The target was the 2-oxoglutarate-acceptor oxidoreductase subunit OorD from Campylobacter.

Target sequence: MSENESQRAIWTDESRCKACNICVSVCPSGAIAMRQDEGAVQGMMIDVVDEGACIGCRECELHCPDFAIFVAPKGFKFARLSSQAREMAEKIKNNNFMKPKDA

Starting nanobody, numbered sequentially along its chain: QWQLVESGGGLVQAGGSLRLSCTASGFTSPIIAMGWYRQTAGNEREWVALIYLYGTTEYADSVKGRFTISRDNAKNTVYLQMNSLKPEDTAVYYCTADTLDREYYYSEKYWGQGTPVTVSS

This is the structural model for those sequences.
């Protein structure tokens, strides 16, 4: 986690995440989704499912009530938002906030 | 009762311009983003542009440099300025609004009824 934080577009602190779906709801690109996690209290946990799709908008970070998701600082080379990423974000939201099996 | 009211569509020659408008009203949850999609006959809706509450904008590659999304906070209205129009921009354009309810932790996307744009060659 720490080494990934220094070189990643987006990362999470699973010890703080309560799997409330807010960050996934506001993500435009499908970079993040929930995964099933039987070890988590809620049975679910935030997951970075396509780091390369992150556009650096910080909406997830701004809206997380538990401070469990973070975006790289200015200067990081974020992706540009593609139509395919836009579509994936909507598919995730419509699939109980989880990445679809065939995507 | 919520509404998304679109206007500004029509017929235009290639190379011309149009400005679409969408006014949001009656929403009970805060709107955090608005945007535009378009749809041609026989195809799925295609994302065009997005604007967040704080002003961040993004565009599909096919329209970047030609289309500009903006917001008038006083009128609760978003605009899509479409310049250098091409026949392939012909579609029905849909305004969208994304809401976020922080009390109940849910988000919803709402769709306008669509406004047709035809670009003739």
């Amino acid at each position: 986690m720490s080494e990934n934080e220094s070189q990643r577009a987006i990362w999470t602190d699973e010890s703080r995440c309560k799997a409330c779906n807010i960050c996934v709801s506001v993500c435009p690109s499908g970079a993040i989704a929930m995964r099933q996690d039987e070890g988590a209290v809620q049975g679910m946990m935030i997951d970075v499912v396509d780091e390369g799709a992150c556009i650096g908008c910080r909406e997830c970070e701004l809206h997380c009530p538990d401070f469990a998701i973070f975006v790289a600082p200015k200067g990081f080379k974020f992706a540009r938002l593609s139509s395919q990423a836009r579509e994936m974000a909507e598919k995730i939201k419509n699939n109980n906030f989880m990445k679809p099996k065939d995507a | 009762q919520w509404q998304l009211v679109e206007s500004g569509g029509g017929l235009v020659q290639a190379g011309g311009s149009l400005r679409l408008s969408c006014t949001a009203s009656g929403f009970t949850s805060p709107i955090i983003a608005m945007g535009w999609y378009r749809q041609t006959a026989g195809n799925e809706r295609e994302w065009v542009a997005l604007i967040y509450l704080y002003g961040t904008t993004e565009y599909a590659d096919s329209v970047k440099g030609r289309f500009t999304i903006s917001r008038d906070n006083a009128k609760n209205t978003v605009y899509l300025q479409m310049n250098s129009l091409k026949p392939e921009d012909t579609a029905v354009y849909y305004c969208t609004a994304d809401t976020l309810d922080r009390e109940y932790y849910y988000s919803e996307k709402y769709w306008g009824q669509g406004t047709p744009v035809t670009v003739s060659s």

All structures and effects on binding were computed predictions, not measurements.

The first mutant, D98Q, replaced a CDR3 aspartate that formed a salt bridge with target Lys93 but lay near target Glu90. Modeling suggested a gain in affinity, and this mutant became the reference, the design on which further replacements were made and judged. Gln98 hydrogen-bonded to the backbone of target Ser25. This bond and relief from charge repulsion probably outweighed the lost salt bridge.

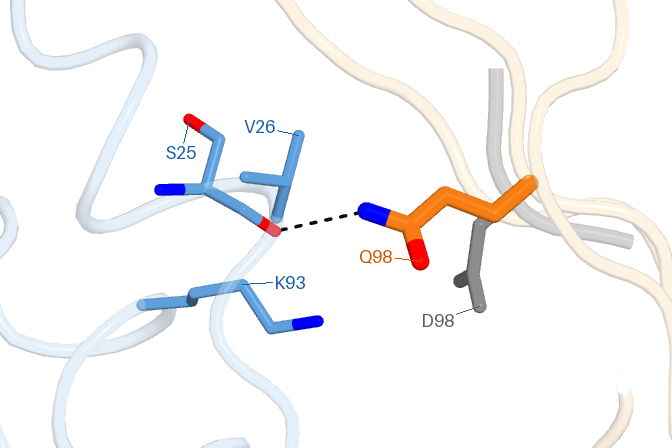
D98Q, with the old side chain gray, the new one orange, and target Ser25, Val26 and Lys93 blue. Here and below, any dashes link polar atoms that lie close in one sampled model; the text goes by what most predictions agree on, which may be fewer bonds.

A33F enlarged a CDR1 alanine that had no steady target contact. It seemed to hurt predicted binding and was dropped. Phe33 only grazed target Val26, Arg86 and Lys93, while binder Gln98 switched its hydrogen bond from target Ser25 to Lys93, perhaps displaced by the ring.

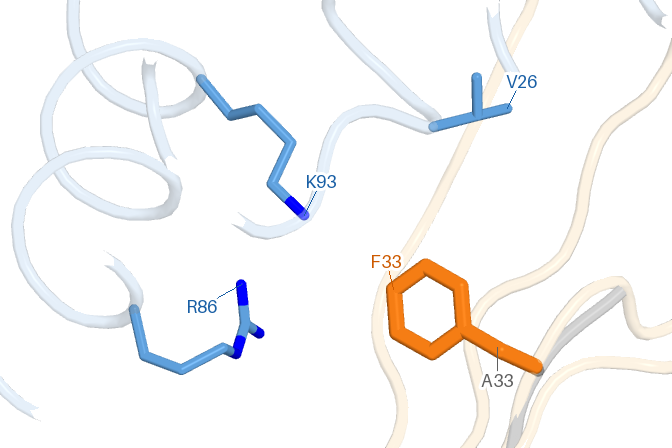
A33F beside target Val26, Arg86 and Lys93.

Y59T/Y105F altered CDR2 Tyr59, which brushed target Leu81, and CDR3 Tyr105, which rested against target Cys20 and Ile22. The mutant was predicted to rank far below the reference. No reliable binding pose emerged, so contacts could not explain the loss.

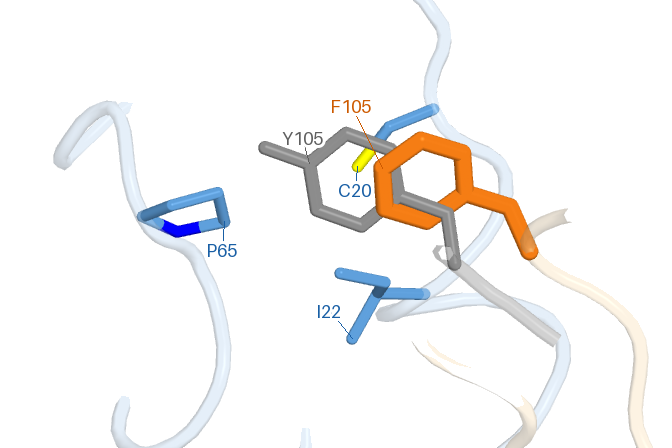
Y105F beside target Cys20, Ile22 and Pro65.

Y54L/E58Y changed two CDR2 residues: Tyr54 lay against target Leu62, and Glu58 against target Ile55 and Leu81, hydrogen-bonding to the latter's backbone. Modeling indicated higher affinity, and both replacements entered the reference. Leu54 scarcely reached Leu62, while Tyr58 covered Ile55 and Leu81 without the hydrogen bond. A ring plausibly suited this hydrophobic pair better than a carboxylate, although neither replacement was tested alone.

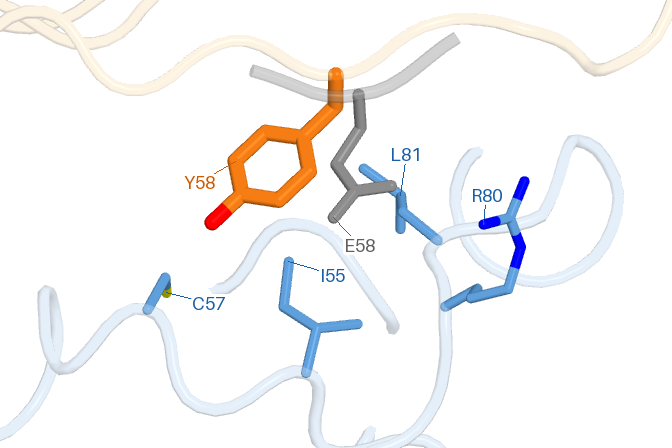
E58Y beside target Ile55, Cys57, Arg80 and Leu81.

Y58L/Q98A removed that ring and the glutamine bonded to target Ser25. The pair appeared to hurt predicted binding severely. The binder adopted a different pose, with Leu58 on target His63 and Pro65 and Ala98 on target Phe67, suggesting that one or both old residues had helped orient it.

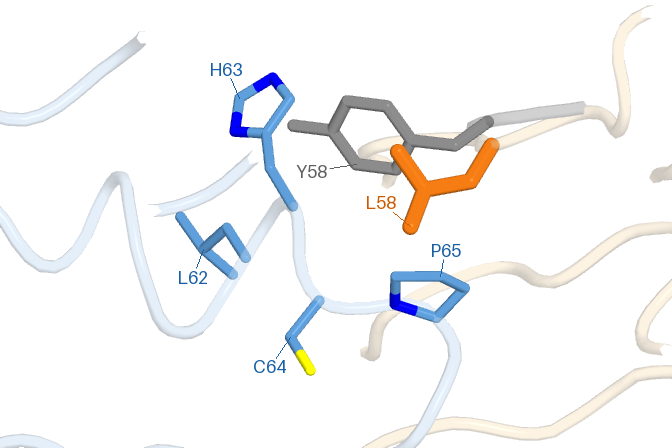
Y58L, superimposed in the mutant's pose, with target Leu62, His63 and Pro65.

Y58N/R102L/Y105S/S107I changed binder Tyr58 and three CDR3 residues: Arg102, bonded to the backbone of target His63; Tyr105, on target Cys20 and Ile22; and Ser107, which grazed target Ser25. The mutant's predicted rank fell far below the reference. It could not be placed reliably, possibly because two aromatic contacts vanished together.

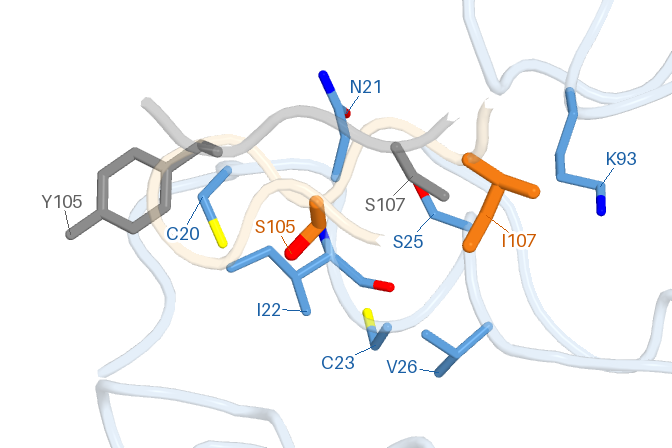
Y105S/S107I, overlaid on the reference pose, with target Cys20, Ile22 and Ser25.

A33F was tried again on the current reference, where Ala33 still lacked a steady contact. Modeling suggested that the binder lost affinity. Phe33 skimmed target Ser25, Val26, Arg86, Glu90 and Lys93, and binder Gln98 lost its bond to Ser25, apparently without compensation in this background.

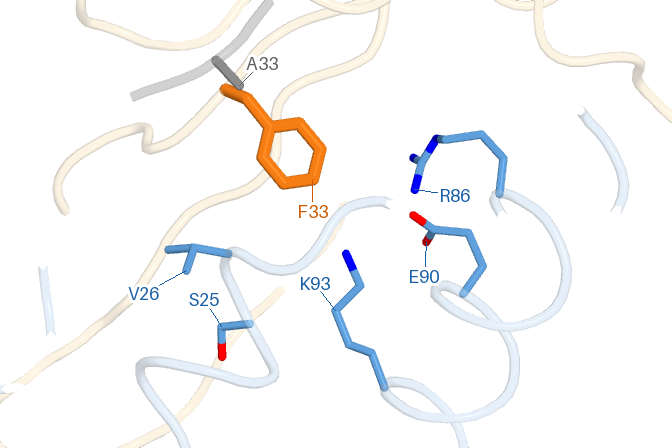
A33F beside target Ser25, Val26, Arg86, Glu90 and Lys93.

Y59F/R102K/Y105N/K109T altered binder Tyr59, Arg102 and Tyr105 along with CDR3 Lys109, which formed a salt bridge with target Glu90 near target Arg86. The set seemed very harmful to predicted binding. The pose shifted: Lys102 and Asn105 merely brushed target Glu38 and Lys99, and Thr109 hydrogen-bonded to target Asn95. CDR3 had probably lost its original anchors.

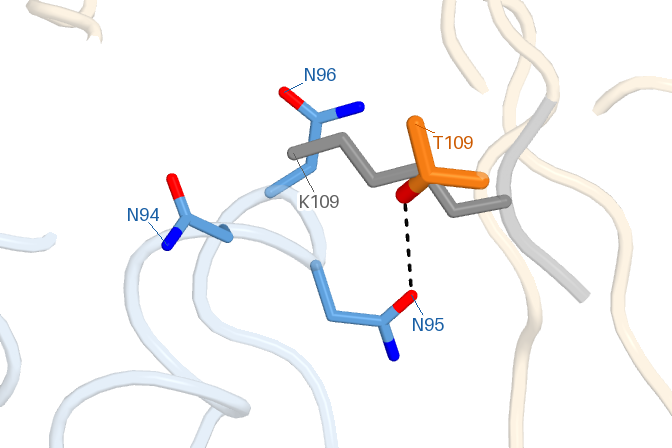
K109T, superimposed in the mutant's pose, with target Asn94, Asn95 and Asn96.

S29D/Y58E/Q98E/S107A replaced the noncontacting CDR1 Ser29, Tyr58 on target Ile55 and Leu81, and Gln98 and Ser107 beside target Ser25. The prediction placed this mutant far below the reference. Yet Glu58 regained the backbone bond to Leu81, Ala107 contacted Ser25, and Glu98 formed salt bridges with target Arg86 and Lys93. Repulsion between Glu98 and target Glu90, with the cost of stripping water from carboxylates, may have outweighed these gains.

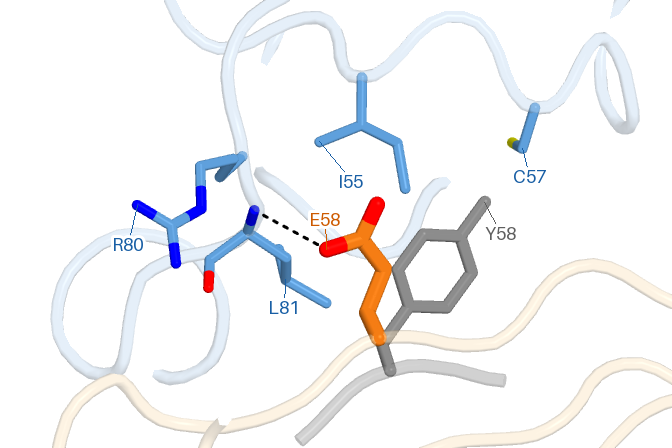
Y58E beside target Ile55, Cys57, Arg80 and Leu81.

Y52G/Y58T/R102G/S107Y changed binder Tyr58, Arg102 and Ser107 together with CDR2 Tyr52, which bonded to the backbone of target Val26 and lay against target Pro28 and Glu59. Modeled affinity dropped sharply, and no dependable pose was found. The glycines may have both removed contacts and loosened the loops.

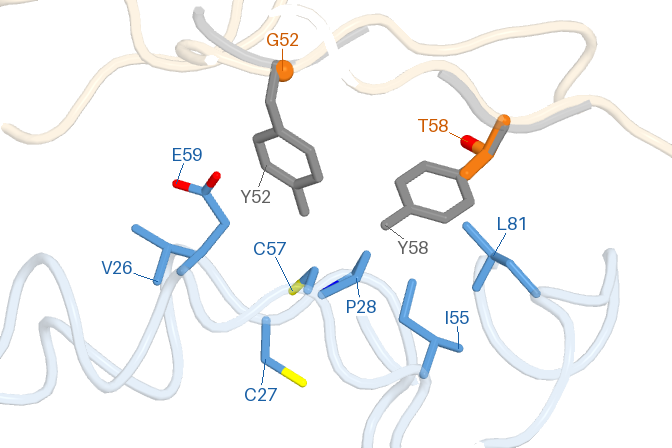
Y52G/Y58T, overlaid on the reference pose, with target Val26, Pro28, Ile55, Glu59 and Leu81.

Y58E/Q98E put acids in place of the ring on target Ile55 and Leu81 and the amide bonded to target Ser25. This seemed to hurt predicted binding. Glu58 kept the packing and paired with target Arg80, while Glu98 paired with target Arg86 and Lys93 but again approached Glu90. Added salt bridges were thus no guarantee of improvement. The larger loss when S29D/S107A was also present implicated one or both of those replacements.

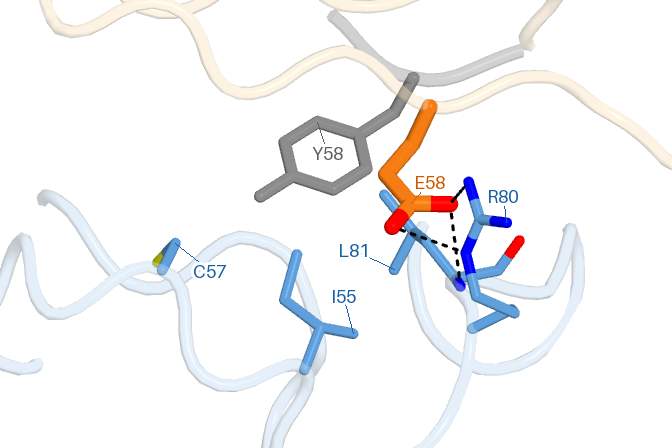
Y58E among target Ile55, Cys57, Arg80 and Leu81.

L50V/Y58F/R102E/Y105G shortened CDR2 Leu50, which leaned on target Arg86, and altered the binder's contacting Tyr58, Arg102 and Tyr105. The mutant was expected to rank far below the reference. Without a trustworthy pose, the conservative Y58F could not be judged apart from its more drastic companions.

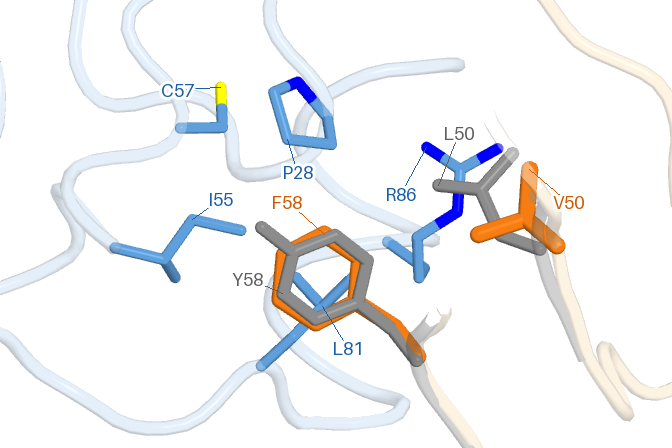
L50V/Y58F, overlaid on the reference pose, with target Ile55, Leu81 and Arg86.

Y59R/Q98I/R102V/Y105G replaced side chains that met target Leu81, Ser25, His63 and Ile22, respectively. Modeling suggested a large loss of affinity. Arg59 made no steady contact and Ile98 and Val102 only glancing ones, although the Gly105 backbone bonded to Ser25. The binder's unchanged Leu100 lost its packing against target Ile22 and His63, suggesting that its CDR3 neighbors had held it in place.

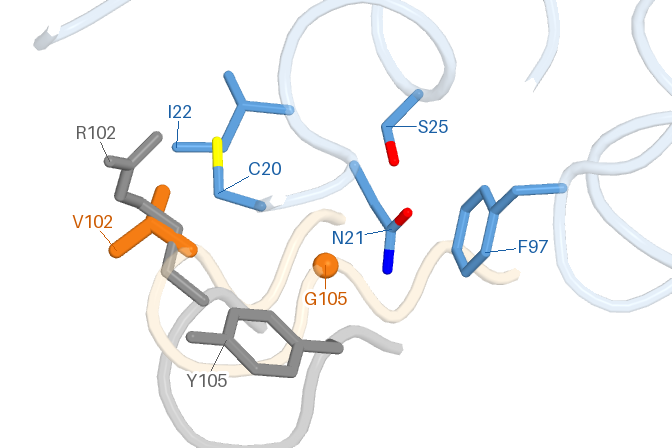
R102V/Y105G, superimposed in the mutant's pose, with target Cys20, Ile22 and Ser25.

K109A removed only the lysine paired with target Glu90. It appeared to damage predicted binding greatly, leaving no reliable pose. This single replacement showed that the side chain mattered, most likely through its salt bridge and packing with Glu90, despite the like charge of nearby target Arg86.

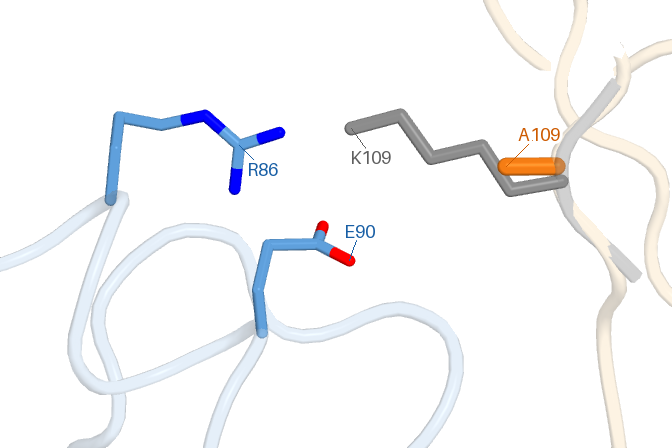
K109A, overlaid on the reference pose, with target Arg86 and Glu90.

P30I/A33F/T56N/K109R exchanged the same lysine and three residues without steady contacts, Pro30 and Ala33 in CDR1 and Thr56 in CDR2. The mutant was predicted to rank above the reference and took its place. Arg109 kept the salt bridge to target Glu90, framework Tyr37 gained a hydrogen bond and packing there, and binder Tyr105 met target Pro65. Ile30 and Asn56 made no steady contact, Phe33 grazed target Ser25 and Val26, and binder Gln98 again lost its bond to Ser25. The added contacts around Glu90 may have compensated, but no single replacement could be credited.

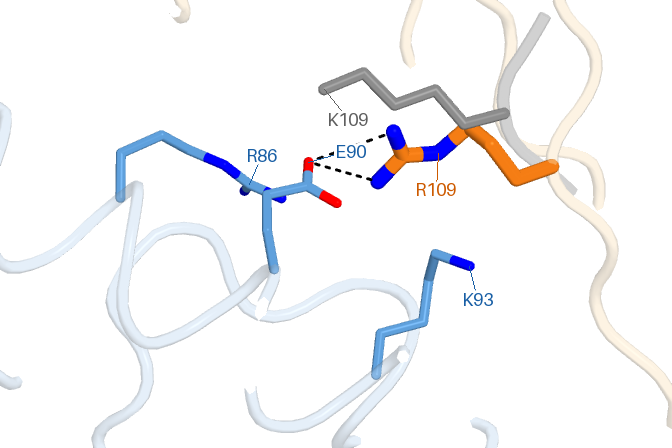
K109R beside target Arg86, Glu90 and Lys93.

F33Y/L54Y/Q98N/R109K changed the salt-bridging Arg109 and three lightly contacting binder residues: Phe33 near target Val26, Leu54 near target Leu62, and Gln98 near target Ser25. Modeling pointed to lower affinity. Tyr33 hydrogen-bonded to target Arg86, Glu90 and Lys93, Tyr54 lay against Leu62, Asn98 brushed Lys93, and Lys109 kept the bridge. However, binder Tyr37 lost its bonds to Arg86 and Glu90, so Tyr33 may have competed for the same partners.

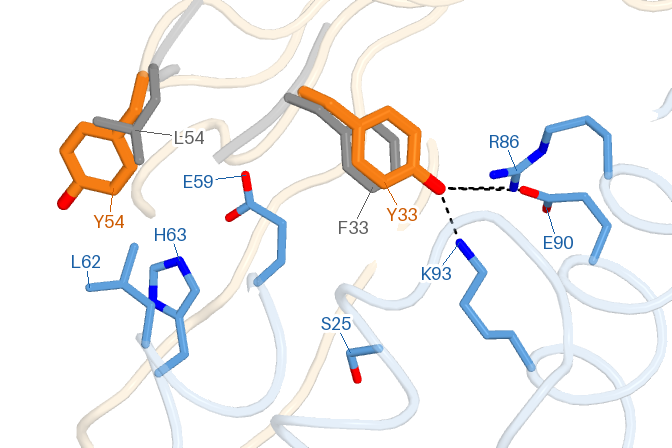
F33Y/L54Y beside target Leu62, Arg86, Glu90 and Lys93.

I32Y/Y58I altered CDR1 Ile32, seated on target Val26 and His63, and Tyr58, seated on target Ile55 and Leu81. The pair seemed to hurt predicted binding badly, and the pose was uncertain. Crowding at binder position 32 or loss of the ring at 58 could have been responsible.

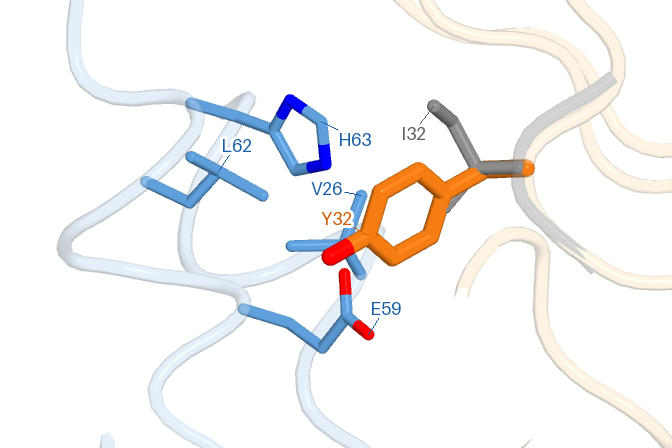
I32Y, overlaid on the reference pose, with target Val26, Glu59, Leu62 and His63.

Y58D/R102L replaced the same tyrosine and binder Arg102, which now only skimmed target Leu62 and His63. The computed ranking put the mutant far below the reference, with no credible pose. A short, charged aspartate probably suited target Ile55 and Leu81 poorly, though R102L may have contributed.

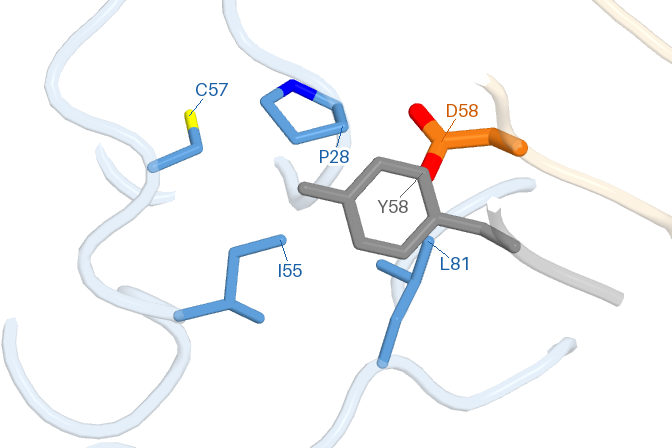
Y58D beside target Pro28, Ile55, Cys57 and Leu81.

The best design overall carried P30I/A33F/Y54L/T56N/E58Y/D98Q/K109R and was predicted to bind far better than the starting nanobody, with a confidently modeled interface.

Final sequence: QWQLVESGGGLVQAGGSLRLSCTASGFTSIIIFMGWYRQTAGNEREWVALIYLLGNTYYADSVKGRFTISRDNAKNTVYLQMNSLKPEDTAVYYCTAQTLDREYYYSERYWGQGTPVTVSS

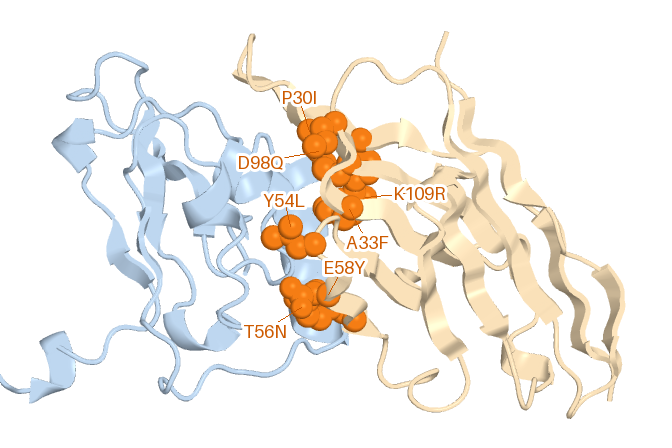
The final complex, with the target pale blue, the binder pale orange, and side chains differing from the start as orange spheres.

Against this target, the predictions favored aromatic and aliphatic packing: binder Tyr58 on target Ile55 and Leu81, Tyr52 on target Pro28 with a bond to the Val26 backbone, Ile32 on target Val26 and His63, and Leu100 on target Ile22 and His63. Binder Trp47 and Leu50 added packing against target Arg86, though none of these positions was tested alone. Facing the target helix bearing Arg86, Glu90 and Lys93, the predictions favored a long, positive side chain at binder position 109, neutral glutamine at 98, and Tyr37 free to form hydrogen bonds.

They disfavored acids at binder positions 58 and 98, even where salt bridges formed, and truncation at 109. Phenylalanine at 33 was accepted only alongside other replacements. Every mutant that altered binder Arg102 or Tyr105 had much poorer predicted binding, which argued for keeping both, although neither was changed in isolation.